The target is a DUF371 domain-containing protein from Nitrososphaerota.

Target sequence: MVQDEVIFYGHPNVQSLHGKTVEITKDEHLTLRGDCIIGVRASKACADLDETLKRRLASNDSVVSIEIMVGSETFVINGRGDERISLQNPHDIVIRKTNFVCPRTLSVRCDKASSDVPRKIVKMLQDKDAKGIFRITIE

Starting nanobody, numbered sequentially along the chain: EVQLVESGGGLVQPGRSLTLSCAASGFTFSNNDVGWYRQAPGKQRELVAAIYKSFIYYADSVKGRFTISRDNAKNSIYLQMNSLRPEDTALYYCAADDGRTDDPYWGQGTQVTVSS

The two are predicted to dock like this:
Amino acid sequence: MVQDEVIFYGHPNVQSLHGKTVEITKDEHLTLRGDCIIGVRASKACADLDETLKRRLASNDSVVSIEIMVGSETFVINGRGDERISLQNPHDIVIRKTNFVCPRTLSVRCDKASSDVPRKIVKMLQDKDAKGIFRITIE
Amino acid sequence: EVQLVESGGGLVQPGRSLTLSCAASGFTFSNNDVGWYRQAPGKQRELVAAIYKSFIYYADSVKGRFTISRDNAKNSIYLQMNSLRPEDTALYYCAADDGRTDDPYWGQGTQVTVSS
Repeated sequence: MVQDEVIFYGHPNVQSLHGKTVEITKDEHLTLRGDCIIGVRASKACADLDETLKRRLASNDSVVSIEIMVGSETFVINGRGDERISLQNPHDIVIRKTNFVCPRTLSVRCDKASSDVPRKIVKMLQDKDAKGIFRITIE
Repeated sequence: EVQLVESGGGLVQPGRSLTLSCAASGFTFSNNDVGWYRQAPGKQRELVAAIYKSFIYYADSVKGRFTISRDNAKNSIYLQMNSLRPEDTALYYCAADDGRTDDPYWGQGTQVTVSS
């Protein structure tokens, strides 16, 4: 089992309405056009993730579990690694339902996207002081 | 409507150079994920080089030989390809991602063939 965690914070403009992606970002600002972004001021971007985890994500065989935890609420997304994943972007982390890979892509063929995040969690994340944990696990 | 149009591909001998260009309409490259991808026959499309804000990425296979650049005034990106090798033979695509859509925008591609 290999795991890493990213702390992120809410923002009044969090919508979590994108049908195929979820994003967290180190940036502090978020406009309403960022409908896949669930959190800002992230403690880590792709480039900052654990090196053993990065090597495991760069494999077509890896099964990835992503937990989004806010307060007592937990939402789970399951996805896959991909040999093309580089994890070199220093600003963002993105997971995708599609198979598109760029330097921001953490996981592909995910079973859920930001539109699937329970509205209770989304409302909690509309508070700029709300703290979330984005936990990445490969068994 | 967003359109990305690549140009500059062709047939060249090993060791030569080419410059690829990609011009956008309906989309602004500045401050967005933009990059060059390539697909050789029978292989998956792979990232060659990308620009995102101040971050520039190169695939290991092209680092030191290829240079990506952006000209915001012309709303264009370029790929300078030096010291071309037969393994660089591929269809080269320009791609742009504004973070608001599911899939990136793709051009139609420009063929680069490196052979004697």

All structures and binding changes here are a model's predictions, not laboratory measurements.

## Round 1

How does the starting binder fare with Tyr57Leu in CDR2 and Asp102Gln in CDR3?

Result: Predicted binding is reduced, so the starting design remains the current lead. Tyr57 rests against target Ser86, Gln88 and Pro103, while Asp102 touches target Lys20 and makes a backbone hydrogen bond to His18. The mutant cannot be placed reliably, leaving its contacts unknown.

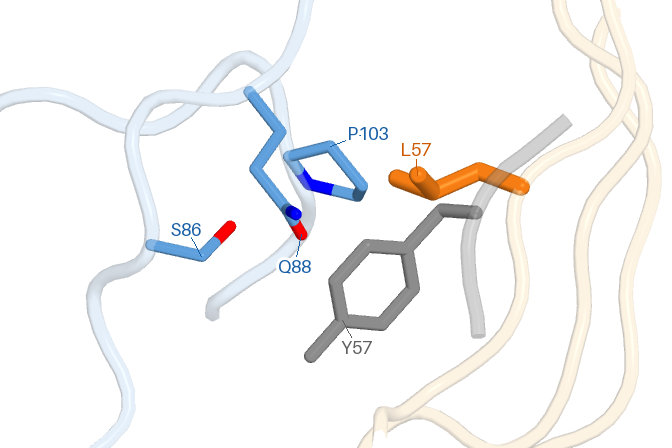
Tyr57Leu near target Ser86, Gln88 and Pro103, with the old side chain gray, the new one orange and target residues blue. Only one of the repeated predictions is pictured each time, with dashes for its possible hydrogen bonds; some don't hold up in repeat predictions, and the text doesn't count them.

## Round 2

What happens when CDR3 takes Gly99Asp and Pro104Phe?

Result: The pair scores far below the current lead and is dropped. Gly99 only grazes target Cys36, and Pro104 lies against target Phe100. No dependable complex emerges for the mutant; the added negative charge, the loss of proline's rigidity or the bulkier ring could each be responsible.

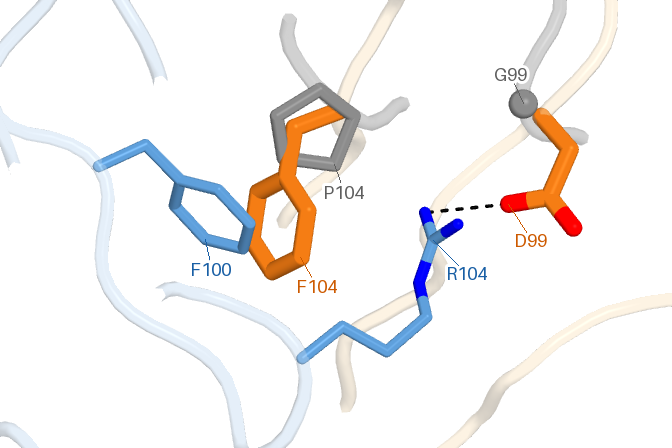
Pro104Phe and Gly99Asp with target Phe100 and Arg104.

## Round 3

What do Lys53Arg and Tyr57Thr, both in CDR2, do together?

Result: Predicted binding is essentially unchanged, and neither is kept. Arg53 preserves the lysine's salt bridge to target Asp27. The smaller Thr57 still meets target Gln88 and Pro103 but misses Ser86, and binder Phe55 loses touch with Pro103. These losses appear tolerable, unless the mutations offset each other.

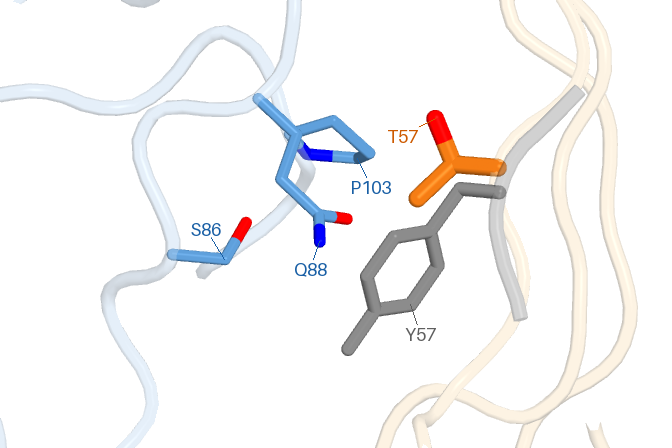
Tyr57Thr beside target Ser86, Gln88 and Pro103.

## Round 4

How does Tyr52Phe in CDR2 combine with Asp102Lys in CDR3?

Result: The variant is inferior by the score and is set aside. Tyr52 lies against target His91 and Asp92 and hydrogen-bonds to the latter. Phenylalanine lacks its hydroxyl, and Lys102 would bring a positive charge near target Lys20. Either might hurt, but the modelled complex is too uncertain to tell.

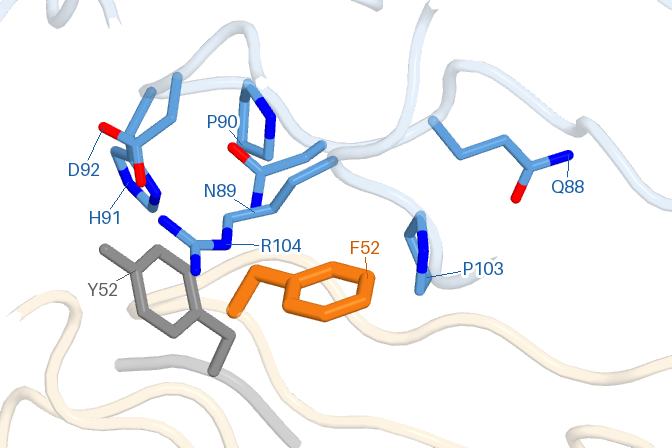
Tyr52Phe among target residues including His91, Asp92 and Arg104.

## Round 5

What is the effect of Phe29Ile in CDR1?

Result: It scores about level with the current lead, which stays. Neither side chain makes a consistent contact with the target, which probably explains why this hydrophobic swap matters little.

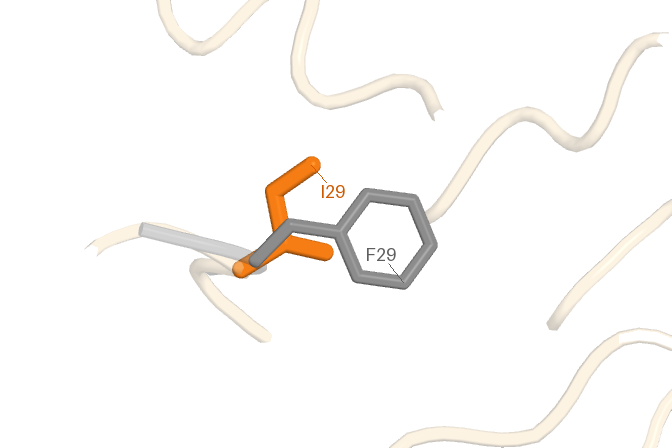
Phe29Ile, with the old binder laid onto the new pose and no target residue near enough to draw.

## Round 6

What follows from Lys53Tyr and Phe55Val in CDR2?

Result: By the model, this variant is less likely to bind, and it is discarded. Tyrosine cannot reproduce the salt bridge from Lys53 to target Asp27. Valine offers less surface than Phe55, which covers target Gln88, Asn89, Pro90 and Pro103. Both explanations are inferences, since the mutant has no reliable placement.

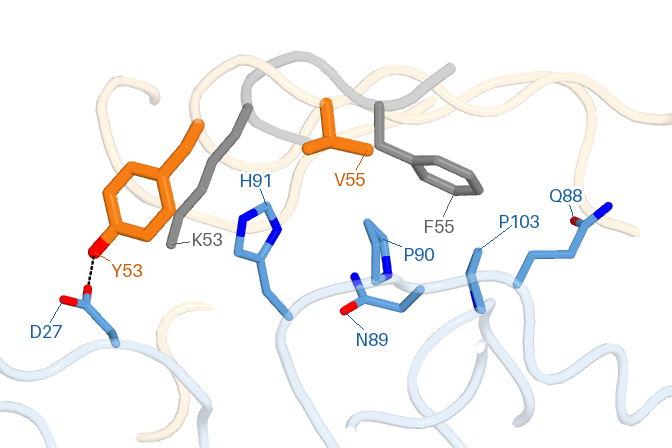
Phe55Val and Lys53Tyr with target Asp27, Gln88 to His91, and Pro103.

## Round 7

How does Gly99Arg in CDR3 compare with the current lead?

Result: It is far superior by the score and becomes the current lead. Where glycine merely brushes target Cys36, arginine lies along Glu23, Cys36 and Ile37 and forms salt bridges with Glu23 and Asp92. Binder Arg100 also gains a salt bridge to target Asp35. Filling this space and pairing with its acids apparently outweighs the nearby positive charge of target Arg104.

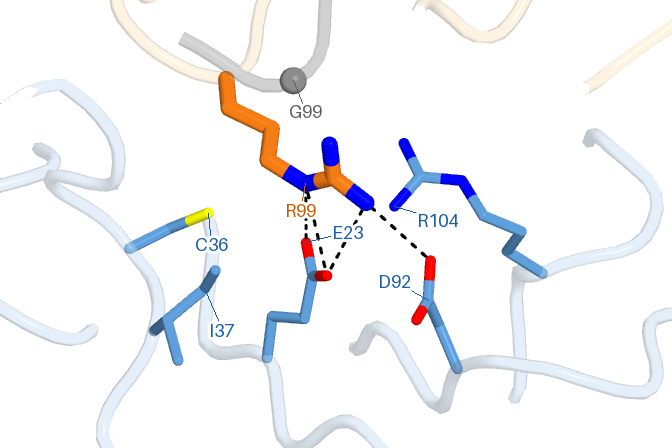
Gly99Arg with target Glu23, Cys36, Ile37, Asp92 and Arg104.

## Round 8

What does a larger CDR2 ring, Phe55Trp, do?

Result: Predicted binding is reduced, so Phe55 stays. Tryptophan meets the same target residues, Gln88 to Pro90 and Pro103, but contacts change elsewhere. Binder Tyr52 trades target His91 for Pro103, binder Ala50 leaves Pro103, and framework Arg45 loses its backbone hydrogen bond to target Arg84. The extra bulk may disturb how the binder sits.

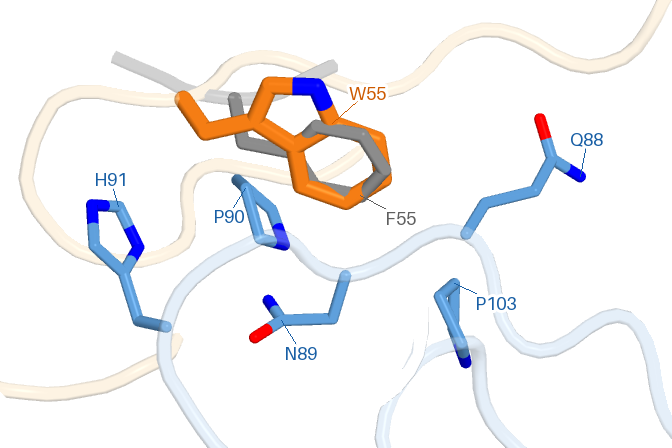
Phe55Trp beside target Gln88 to His91 and Pro103.

## Round 9

What comes of pairing Lys53Arg in CDR2 with Arg100Ala in CDR3?

Result: Predicted binding is improved, and both join Gly99Arg in the current lead. Arg53 keeps the salt bridge to target Asp27 and the contact with His91, to which it now hydrogen-bonds. Ala100 gives up the salt bridge to target Asp35 but still touches Arg33, without a like charge. Binder Asp98 now pairs with that arginine, binder Asp97 meets target Phe100, and framework Tyr37 hydrogen-bonds to the backbone of target Val101. Relieved repulsion and new bonds may both help, though neither mutation is tested alone.

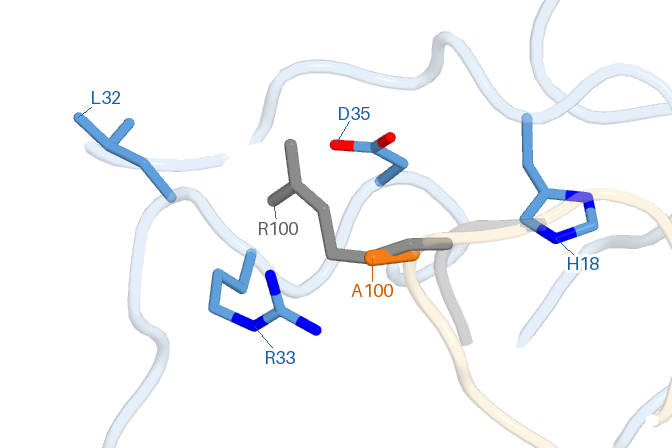
Arg100Ala with target His18, Leu32, Arg33 and Asp35.

## Round 10

How does the binder respond to Arg99Thr in CDR3?

Result: It scores far below the current lead, which keeps Arg99. Short, neutral threonine only skims target Glu23 and Arg104, losing the salt bridges to Glu23 and Asp92 and the contacts with Cys36 and Ile37. This suggests that the site needs reach, positive charge or both.

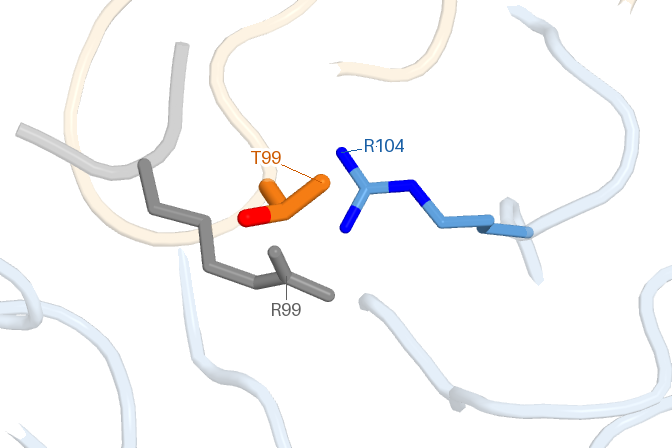
Arg99Thr near target Arg104, with the old binder laid onto the new pose.

## Round 11

What happens with Asp102Gly and Asp103Asn in CDR3?

Result: The model rates this variant less likely to bind, and both aspartates stay. Asp102 fits against target His18, Gly19 and Lys20 and hydrogen-bonds to the Gly19 backbone, whereas glycine makes only a backbone hydrogen bond to His18. Asn103 touches target Lys20 but loses the salt bridge to it. Negative charge beside this lysine therefore seems useful.

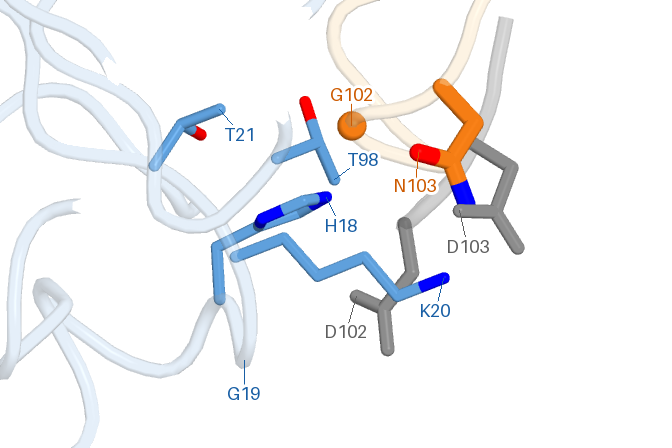
Asp102Gly and Asp103Asn with target His18 to Thr21 and Thr98.

## Round 12

Where does Arg99Pro in CDR3 rank?

Result: It is far inferior by the score and is not kept. Proline makes only glancing contact with the target site around Glu23, Cys36, Ile37 and Asp92, and cannot form arginine's salt bridges. New hydrogen bonds, from binder Ala100 to the backbone of target Asp35 and from binder Asp102 to target Thr21, evidently do not compensate.

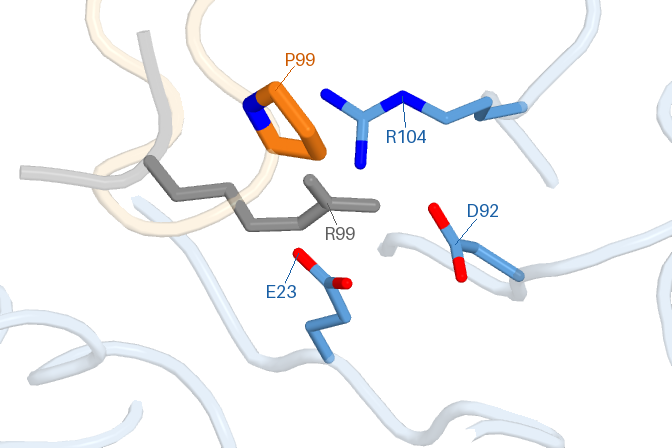
Arg99Pro with target Glu23, Asp92 and Arg104, the old binder laid onto the new pose.

## Round 13

What do Phe55Thr in CDR2 and Ala100Arg in CDR3 produce?

Result: Predicted binding is greatly reduced, and the current lead stands. Thr55 has no stable hold on the proline-rich target patch that Phe55 covers. Arg100 touches target Arg33, as alanine does, but restores a positive charge there. The bond from binder Tyr37 to target Val101 also disappears. Either mutation could contribute.

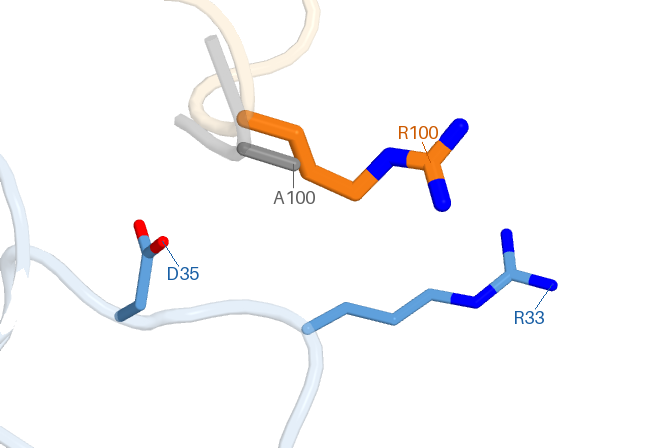
Ala100Arg beside target Arg33 and Asp35.

## Round 14

What about Phe55Ala and Ala100Asp at the same positions?

Result: This pair scores below the current lead and is dropped. Asp100 adds a salt bridge to target Arg33, but Ala55 loses the ring's contacts. The binder shifts, its Arg53 pairing with target Asp92 and its Tyr37 losing the bond to target Val101. Complementary charge may not be enough to offset the missing ring.

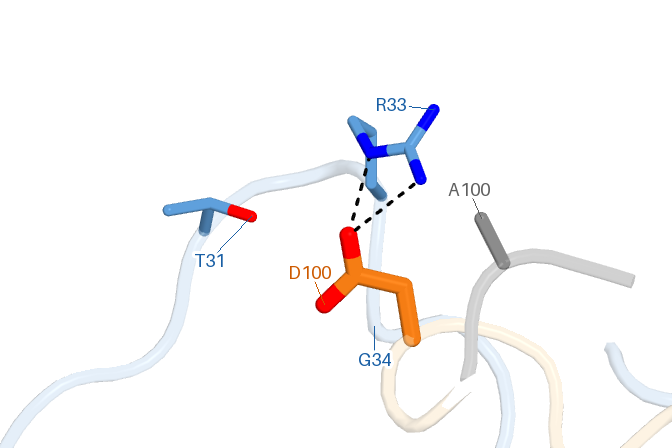
Ala100Asp with target Thr31, Arg33 and Gly34, the old binder laid onto the new pose.

## Round 15

How does Ala50Lys in CDR2 fare?

Result: Binding is less likely, by the model, so Ala50 stays. Alanine sits against target Pro103, whereas lysine meets Cys102. Binder Arg99 meanwhile loses its close fit against target Glu23 and Cys36 and bonds to Thr25 and Asp27. A long, charged side chain here seems to disturb the interface beyond its own site.

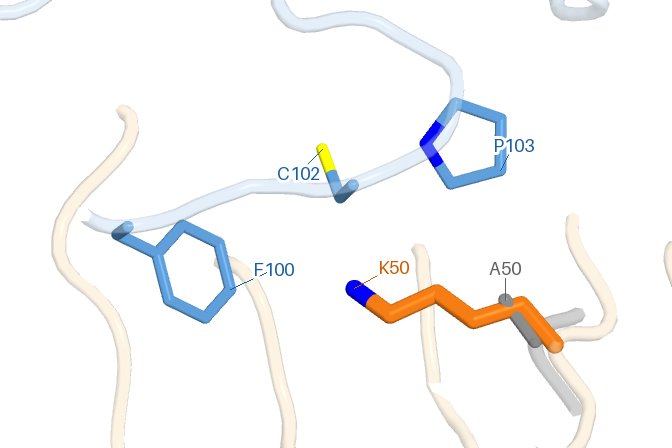
Ala50Lys with target Phe100, Cys102 and Pro103.

## Round 16

What does Tyr57His in CDR2 change?

Result: The score is about the same, and Tyr57 is retained. Histidine keeps the contacts with target Gln88 and Pro103 but not Ser86, and binder Tyr37 loses its bond to target Val101. Neither lost contact appears essential.

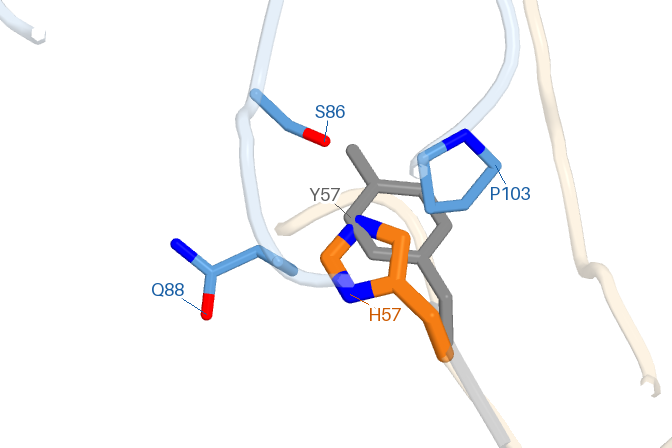
Tyr57His beside target Ser86, Gln88 and Pro103.

## Round 17

What is the outcome of Asp33Met in CDR1?

Result: Predicted binding is roughly unchanged, and the mutation is not adopted. Methionine loses the salt bridge to target Arg104, yet still lies against Cys102 and Arg104 and also reaches Pro103. The added nonpolar contact may balance the lost charge pair.

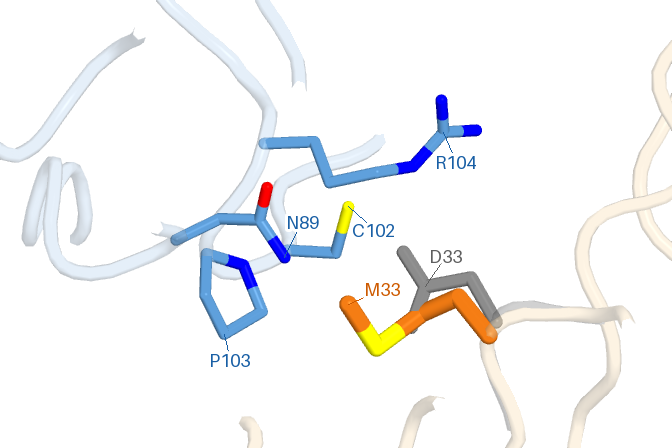
Asp33Met with target Asn89, Cys102, Pro103 and Arg104.

## Round 18

How do Ala50Ser and Tyr57Arg in CDR2 perform together?

Result: They score far below the current lead and are discarded. Ser50 scarcely reaches target Pro103, which alanine contacts. Arg57 touches and hydrogen-bonds to target Gln88 but leaves Ser86 and Pro103, and binder Phe55 loses target Asn89 and Pro103. Uncovering the nonpolar Pro103 is a plausible cause, though the mutations cannot be separated.

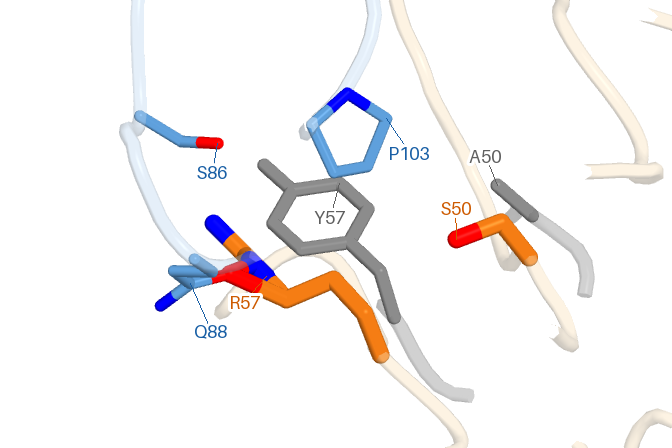
Tyr57Arg and Ala50Ser with target Ser86, Gln88 and Pro103.

## What the predictions favor

The best design comes from round 9. It carries Lys53Arg, Gly99Arg and Arg100Ala and scores far above the start, with a confidently predicted interface.

Final sequence: EVQLVESGGGLVQPGRSLTLSCAASGFTFSNNDVGWYRQAPGKQRELVAAIYRSFIYYADSVKGRFTISRDNAKNSIYLQMNSLRPEDTALYYCAADDRATDDPYWGQGTQVTVSS

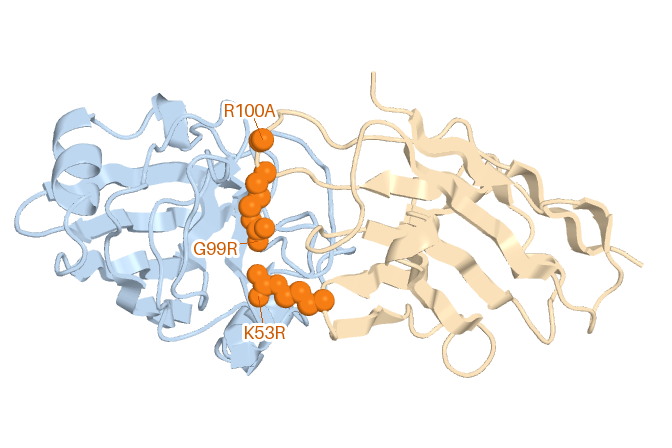
The final complex, with the target pale blue, the binder pale orange and the side chains that differ from the start as orange spheres.

Most clearly, the predictions favor a long, positive side chain at binder position 99, where arginine reaches target Glu23 and Asp92. Glycine, threonine and proline all score far lower. Paired mutations give less direct support for arginine at 53 beside target Asp27, alanine at 100 beside target Arg33, tyrosine at 52 beside target Asp92, and aspartates at 102 and 103 beside target Lys20.

Around target Pro103, the model prefers a close, largely nonpolar fit, with a small alanine at binder position 50 and phenylalanine at 55. Binder Tyr37, Pro104 and Trp106 cover target Phe100, and binder Asp97 pairs with target Arg96 and Arg104, although none is tested alone. There is more freedom at binder positions 29, 33 and 57, which tolerate isoleucine, methionine and histidine, respectively.

The predictions argue against replacing binder Arg99 with a short residue, against tryptophan at 55 and against lysine at 50. With less certainty, they also disfavor shrinking Phe55, removing the acids at 102 and 103, and combining serine at 50 with arginine at 57.